Client: My target is the Ben and cat operon transcriptional regulator from Bacillota, possibly just one domain of it. What is the site like?

Consultant: It is mostly helical, with some strand and loop, and mixes charged and hydrophobic side chains. All structures and binding outcomes here are computed predictions, not laboratory measurements.

Client: The target sequence is: MELRLLRYFLTVAKEQSFTKAAEQLYITQPTLSRQMAAFEEKLGVTLFIRSGKKVSLTDEGILLKRIERDNIDKYKKSL

My starting antibody Fv is: VH: QVQLQQSGAELVKPGASVKLSCKASGYDFFFYTIYWVKQRPGQGLEWIGEISPISGRTNFNEKFKSKATLTVDKSSSTAYMQLSSLTSEDSAVYYCTRGRFFSYWGQGTLVTVSA VL: DIQMTQSPASLSVSVGETVTITCRASENIDMVIAWYQQKQGKSPQLLVYAANELADGVPSRFSGSGSGTQYSLKINSLQSEDFGSYYCQHNWWAQSTFGGGTKLEIK

Predicted structure:
């Protein structure tokens, strides 16, 4: 799993917006959207759903977010 | 090897219901959303809906929301679609698929609704 | 909902020719588009995903391109096994729409 794509995923999850996440990441919104859709394909899971005008996470996306947050916390503790 | 094995052809009467199955093998069924697609004879493809095996959460094409019911049985790695109140418009091949870009397809189940 | 307008509906071409099939989306789909091949009597098979990524095992004579609302599938040097039907699809955010299809026939 590429750390860059994980960072993109977590940023979209935080902002609940591909536009806002792309601005924060200094990339174009179409680039971010394409890379996240391709990331879903490579993982074999659906991560995002639309809830009205906002982006939210599927159950699979929530699980991934929790796993990666736990891994980041473990890494920080080991330093 | 990822496989989606669908149930056999169905011949049913108008007004009846039918339950189609999609048995998954060669991967961890729990982690992958299953999608369902309709294709009428000589026609294109229509997305029906999707189901998450983790939670049973579903999303539907609005056209099919009152027509189709999606369920999973985690213990048998099988997804199900029930089609209700069948009409001739429901005569089609029905596929199950897996992946955001539908990387794996079942072989299809032919449903024929005949008076 | 997003509409996917695919053209042409059919093509009659010879082996060795180059074919281009197009899909227009009713709004920007951010390159979240796939292309499928369906041979008669068979399930569809993924050719291209994310606008321009070739699926595993797909010959390099297939390519996808486009952005925004305009997308294309190109088949260079057509082979006899390439005849069949082709579909584009947008599938994201609990919405999926297929194009109407293109039937590719031998001339």
């Amino acid at each position: 799993m590429e750390l860059r794509l994980l960072r993109y995923f977590l940023t979209v999850a935080k902002e609940q917006s591909f536009t806002k996440a792309a601005e924060q990441l200094y990339i174009t919104q179409p680039t971010l959207s394409r890379q996240m859709a391709a990331f879903e394909e490579k993982l074999g899971v659906t991560l995002f759903i639309r809830s009205g005008k906002k982006v939210s996470l599927t159950d699979e996306g929530i699980l991934l977010k929790r796993i990666e947050r736990d891994n980041i916390d473990k890494y920080k503790k080991s330093l | 090897q990822v496989q989606l094995q669908q149930s056999g052809a169905e011949l049913v009467k108008p007004g009846a219901s039918v339950k189609l199955s999609c048995k998954a093998s060669g991967y961890d069924f729990f982690f992958y959303t299953i999608y369902w697609v309709k294709q009428r004879p000589g026609q294109g493809l229509e997305w029906i809906g999707e189901i998450s095996p983790i939670s049973g959460r579903t999303n539907f094409n609005e056209k099919f929301k009152s027509k189709a019911t999606l369920t999973v049985d985690k213990s048998s790695s099988t997804a199900y679609m029930q089609l209700s109140s069948l009409t001739s418009e429901d005569s089609a091949v029905y596929y199950c698929t897996r992946g955001r870009f539908f990387s794996y397809w079942g072989q299809g189940t032919l449903v024929t609704v005949s008076a | 909902d997003i509409q996917m307008t695919q053209s042409p509906a059919s093509l009659s071409v010879s082996v060795g020719e180059t074919v281009t099939i197009t899909c227009r989306a009713s709004e920007n789909i951010d390159m979240v588009i796939a292309w499928y091949q369906q041979k008669q009597g068979k399930s569809p098979q993924l050719l291209v995903y994310a606008a321009n990524e070739l699926a595993d095992g797909v010959p390099s004579r297939f390519s996808g391109s486009g952005s925004g609302t305009q997308y294309s599938l190109k088949i260079n040097s057509l082979q006899s096994e390439d005849f069949g039907s082709y579909y584009c699809q947008h599938n994201w955010w609990a919405q999926s729409t297929f194009g109407g299809g293109t039937k590719l026939e031998i001339k």

Consultant: I mark heavy-chain residues H: and light-chain residues L:, leaving target residues unprefixed. Numbering runs sequentially along each chain. The starting antibody has no reliable placement on the target.

Client: What about H:arginine 100 to tyrosine with L:methionine 31 to tryptophan?

Consultant: That candidate is predicted to diminish binding. With these aromatics in CDR-H3 and CDR-L1, the placement is still uncertain, so contacts cannot say why. The start remains the incumbent, our best design so far.

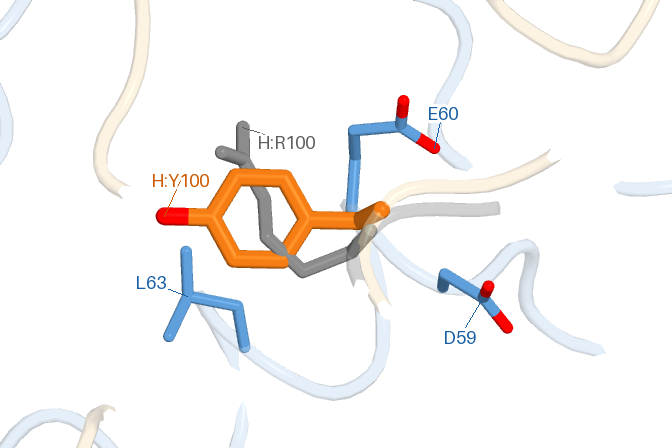
H:arginine 100 to tyrosine near Asp59, Glu60 and Leu63, old binder overlaid on the new pose, with the old side chain gray, the new orange and target residues blue. Dashes in these pictures mark polar contacts in a single prediction; a bond that most other predictions lack is treated as absent in the text.

Client: And L:alanine 51 to leucine with L:alanine 94 to threonine?

Consultant: Together they are predicted to boost binding, giving a new incumbent. A defined pose appears: L:Leu51 in CDR-L2 rests against Arg34, while L:Thr94 in CDR-L3 grazes Arg50 and Ser51. Leucine may suit the hydrocarbon stem of Arg34, but neither swap can claim the credit alone.

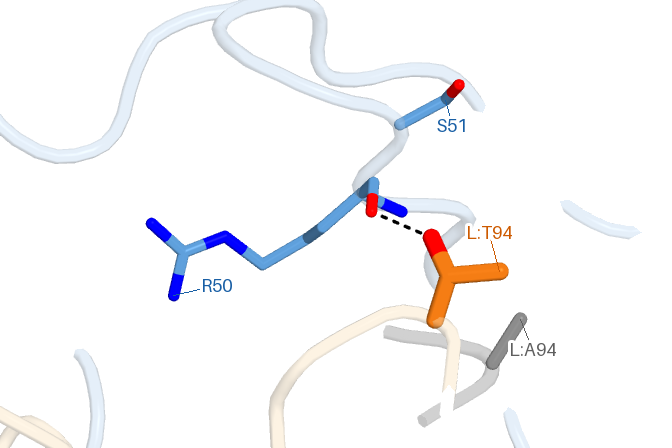
L:alanine 94 to threonine, beside Arg50 and Ser51.

Client: How does L:methionine 31 to glutamate fare?

Consultant: It is predicted to boost binding and is kept. Like methionine, glutamate lies against Pro30 and Arg34, but it adds a salt bridge to Arg34. That charge pairing plausibly outweighs the lost hydrogen bond between L:Asn52 and Arg34. Next door, L:Asp30 gains contact with Gln29.

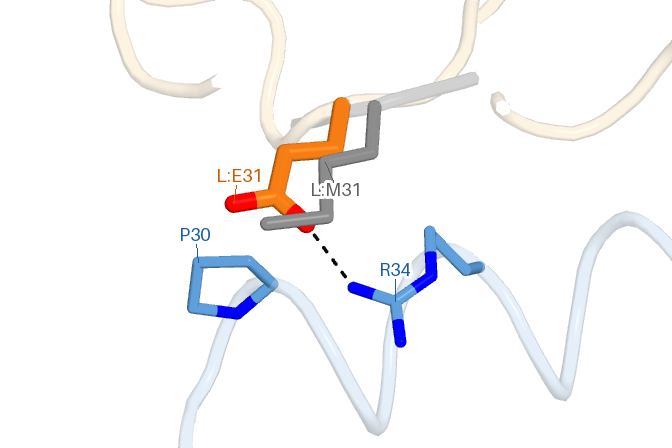
L:methionine 31 to glutamate, with Pro30 and Arg34.

Client: What of H:phenylalanine 31 to leucine plus H:arginine 57 to phenylalanine?

Consultant: Predicted binding diminishes sharply, so the incumbent stands. H:Phe31 in CDR-H1 only brushes Gly44 and Val45, whereas H:Arg57 in CDR-H2 forms a salt bridge with Asp59. The candidate has no dependable pose. Removing the charge may matter, though the pair obscures the cause.

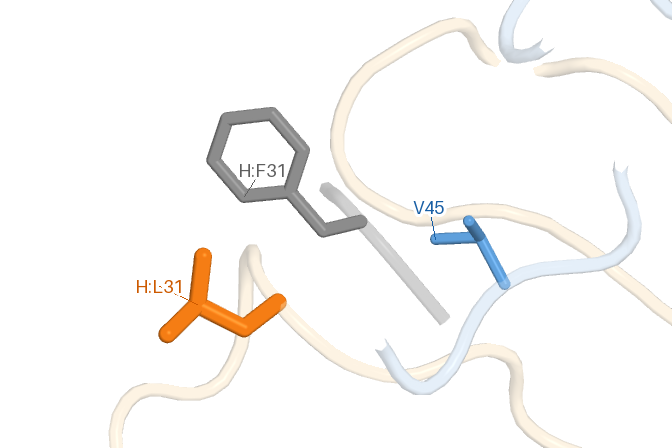
H:phenylalanine 31 to leucine, near Val45.

Client: Suppose we combine H:arginine 100 to lysine and L:tryptophan 92 to leucine?

Consultant: This is predicted to diminish binding and is dropped. Lysine keeps the Glu40 salt bridge and the backbone hydrogen bond to Glu41, but its packing shifts from Glu41 to Ala37. In CDR-L3, tryptophan covers Phe18, Ser33, Ala37 and Arg50, while leucine scarcely reaches Arg50. Either change could be responsible.

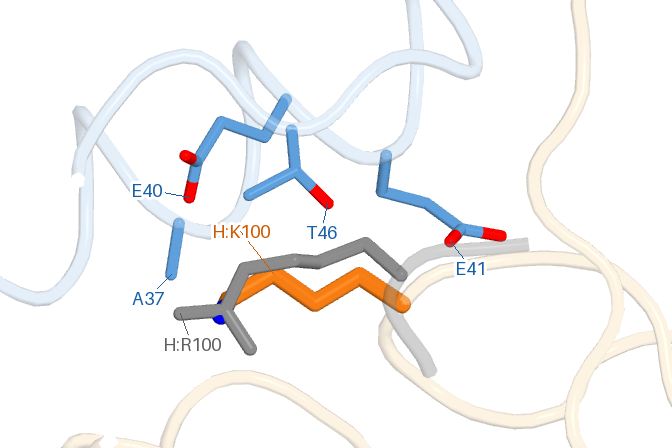
H:arginine 100 to lysine, among Ala37, Glu40, Glu41 and Thr46.

Client: And H:isoleucine 54 to phenylalanine?

Consultant: The swap is predicted to diminish binding, so isoleucine stays. Both side chains meet Glu60 from CDR-H2, and the ring also reaches Leu63. The contacts don't explain the decline.

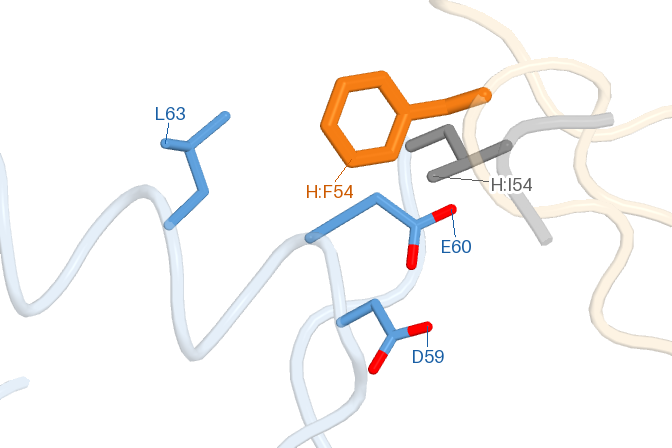
H:isoleucine 54 to phenylalanine, by Asp59, Glu60 and Leu63.

Client: What happens with H:glycine 99 to tyrosine?

Consultant: It is predicted to diminish binding greatly and is set aside. Glycine hardly meets Glu41, while tyrosine lies against Gly44 and Val45 and hydrogen-bonds to Thr46. Despite those additions, the bulky ring may fit poorly in this part of CDR-H3.

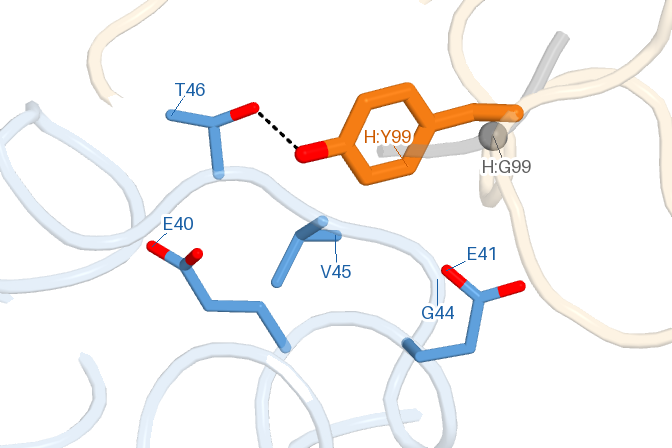
H:glycine 99 to tyrosine, with Glu41, Gly44, Val45 and Thr46.

Client: How about H:tyrosine 35 to leucine with H:glycine 99 to proline?

Consultant: Modelled binding diminishes steeply, leaving the incumbent in place. H:Tyr35 only skims Thr46, as H:Gly99 does Glu41, yet replacing both leaves no trustworthy pose. Proline might restrict the loop, or the tyrosine might support the antibody's own structure.

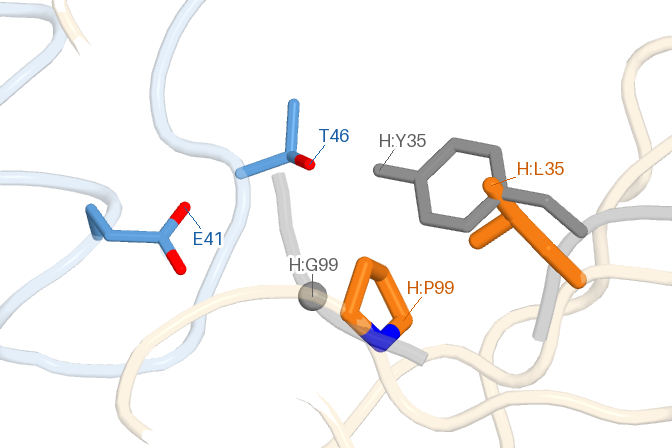
H:glycine 99 to proline and H:tyrosine 35 to leucine, near Glu41 and Thr46.

Client: And H:glycine 99 to asparagine with L:tryptophan 92 to leucine?

Consultant: This candidate is predicted to boost binding and becomes the incumbent. Where glycine makes only faint contact, asparagine nestles against Glu41 and hydrogen-bonds to its backbone and side chain. L:Leu92 holds no lasting contact, but neighbouring L:Trp93 takes up Phe18 and Ser33. The compact amide is a plausible source of the gain, although neither swap is isolated.

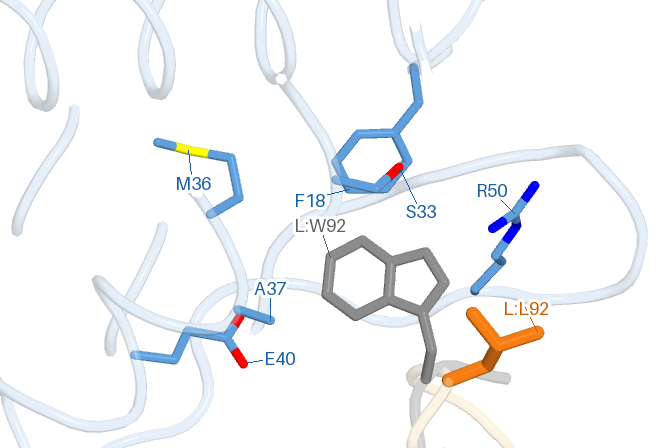
L:tryptophan 92 to leucine, facing Phe18, Ser33, Ala37 and Arg50.

Client: On that incumbent, what about H:isoleucine 54 to phenylalanine plus H:arginine 100 to lysine?

Consultant: The pair is predicted to diminish binding and is not kept. Phenylalanine extends beyond Glu60 to Asp59 and Leu63. However, lysine lacks arginine's packing against Glu41, and L:Trp93 loses Ser33, Met36 and Ala37.

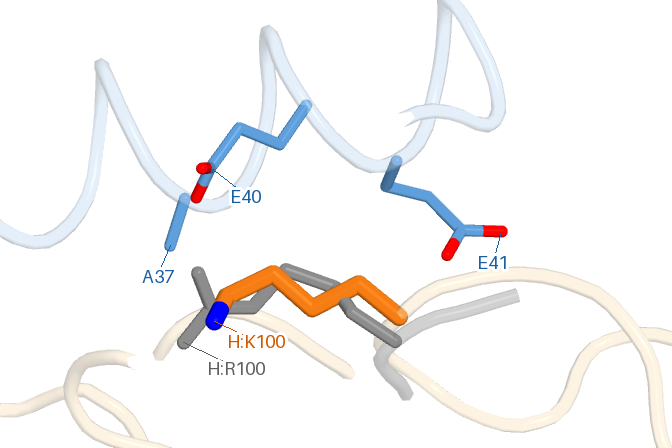
H:arginine 100 to lysine, beside Ala37, Glu40 and Glu41.

Client: And H:isoleucine 54 to phenylalanine alone, in this setting?

Consultant: Predicted binding is essentially unchanged, and the incumbent holds. The ring again adds Asp59 and Leu63 to the Glu60 contact, while L:Asp30 loses its packing against Gln29. Covering more target here brings no advantage in either background.

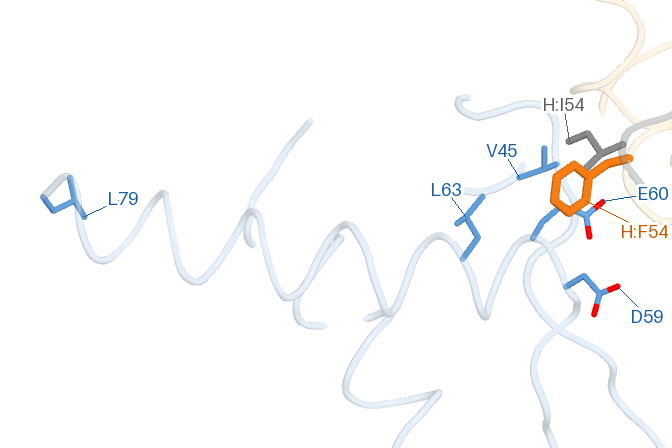
H:isoleucine 54 to phenylalanine, near Val45, Asp59, Glu60 and Leu63.

Client: What does H:arginine 100 to lysine do by itself?

Consultant: It is predicted to diminish binding, so arginine stays. The Glu40 salt bridge and Ala37 contact survive, but the packing and backbone hydrogen bond with Glu41 go. Positive charge alone seems insufficient, and arginine's broad, flat tip may fit this acidic patch better.

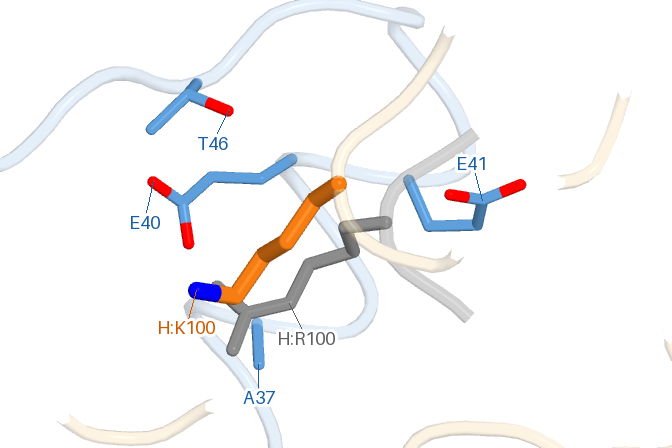
H:arginine 100 to lysine, with Ala37, Glu40, Glu41 and Thr46.

Client: What if H:phenylalanine 31 to leucine accompanies H:arginine 100 to lysine?

Consultant: Diminished binding is the prediction, and neither is adopted. H:Phe31 brushes Leu43, Gly44 and Val45, and leucine is similarly loose by Val45 and Glu60. Lysine again lets go of Glu41, which could suffice for the decline, so leucine's own effect is unclear.

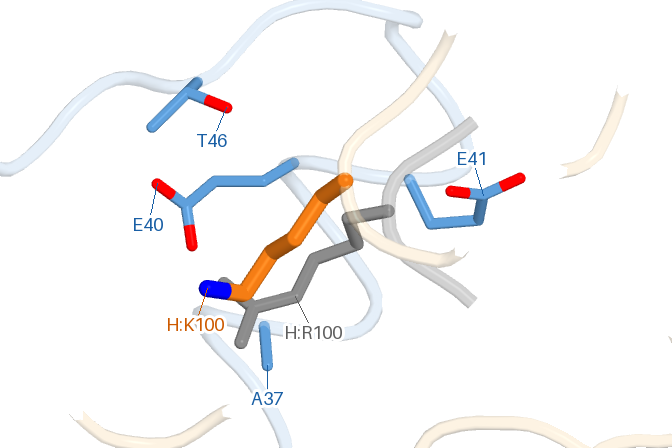
H:arginine 100 to lysine, shown against Ala37, Glu40, Glu41 and Thr46.

Client: How about H:phenylalanine 101 to valine with L:tryptophan 93 to leucine?

Consultant: They are predicted to diminish binding severely and are discarded. Valine still meets Glu41 but loses Ala37 and the backbone hydrogen bond to Glu41. Tryptophan spans Phe18, Ser33, Met36, Ala37, Glu40 and Phe48 and hydrogen-bonds to Glu40. Leucine, smaller and without a side-chain donor, reaches only Phe48, Arg50 and Val55. Both losses may contribute.

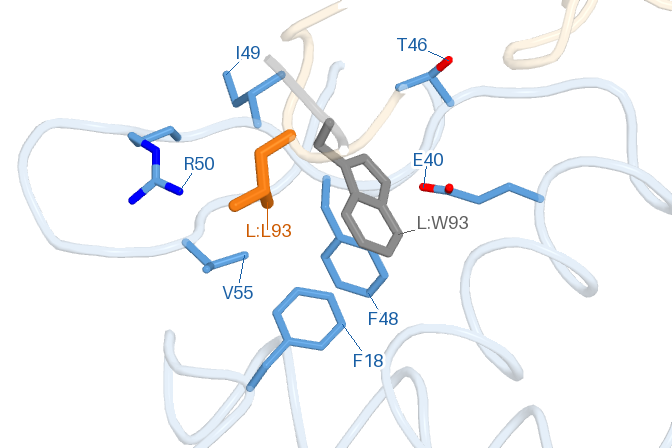
L:tryptophan 93 to leucine, among Phe18, Glu40, Phe48, Arg50 and Val55.

Client: And H:phenylalanine 101 to leucine?

Consultant: This single swap is predicted to diminish binding greatly, so phenylalanine remains. Like valine, leucine touches Glu41 but gives up Ala37 and the backbone hydrogen bond. The ring may hold the loop against the helix in a way these aliphatic side chains cannot.

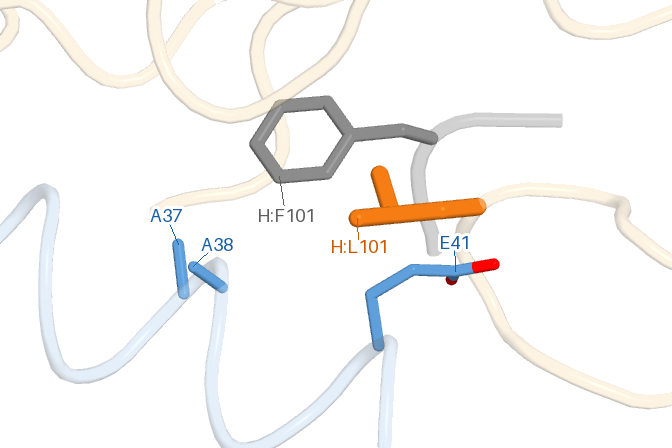
H:phenylalanine 101 to leucine, by Ala37, Ala38 and Glu41.

Client: What about L:leucine 51 to valine?

Consultant: Computed binding diminishes sharply, and the incumbent is retained. Both residues contact Arg34, so the local contacts leave this unexplained. Elsewhere, H:Thr33 loses its backbone hydrogen bond with Gly44, and L:Asp30 its packing against Gln29. Perhaps the shorter side chain alters how the antibody sits.

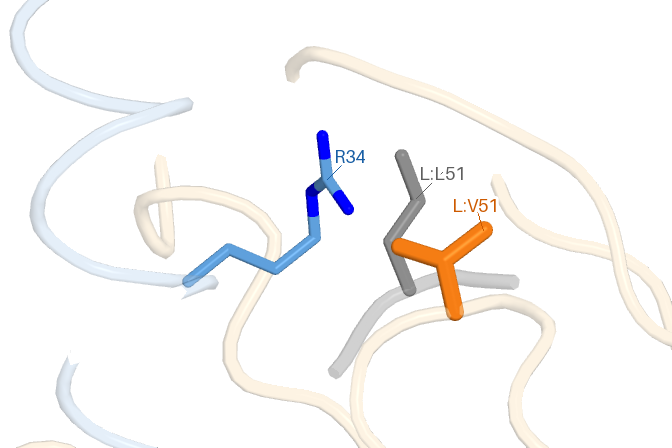
L:leucine 51 to valine, next to Arg34.

Client: Which design is best overall?

Consultant: The one carrying L:alanine 51 to leucine, L:alanine 94 to threonine, L:methionine 31 to glutamate, H:glycine 99 to asparagine and L:tryptophan 92 to leucine. It is predicted to bind far better than the start, with a confidently modelled interface. Its sequence is: VH: QVQLQQSGAELVKPGASVKLSCKASGYDFFFYTIYWVKQRPGQGLEWIGEISPISGRTNFNEKFKSKATLTVDKSSSTAYMQLSSLTSEDSAVYYCTRNRFFSYWGQGTLVTVSA VL: DIQMTQSPASLSVSVGETVTITCRASENIDEVIAWYQQKQGKSPQLLVYALNELADGVPSRFSGSGSGTQYSLKINSLQSEDFGSYYCQHNLWTQSTFGGGTKLEIK

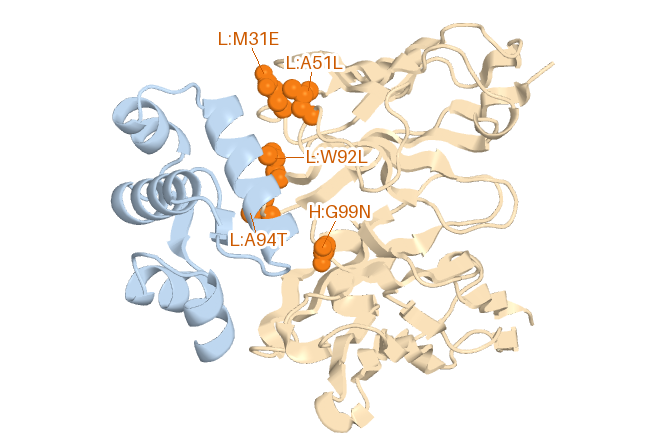
The whole final complex, target pale blue and binder pale orange, with side chains that differ from the start as orange spheres.

Client: So what does this target want from a binder?

Consultant: The predictions favor a close CDR-H3 fit around Ala37, Glu40 and Glu41: a compact hydrogen-bonding amide at H:Asn99, arginine's charge and shape at H:Arg100, and an aromatic ring at H:Phe101. Around Arg34, they favor acidic L:Glu31 alongside hydrophobic L:Leu51. L:Trp93 supplies a broad aromatic surface and a hydrogen bond to Glu40, while H:Thr33 and H:Ser52 add hydrogen bonds to Gly44 and Glu60, respectively.

They argue against tyrosine at H:99 and against seemingly conservative replacements: lysine at H:100, leucine at H:101 and valine at L:51. Proline at H:99 and removal of H:Arg57 or L:Trp93 look risky too, though only from paired swaps. Phenylalanine at H:54 adds contact without predicted benefit, so favor matched shape and charge over extra bulk.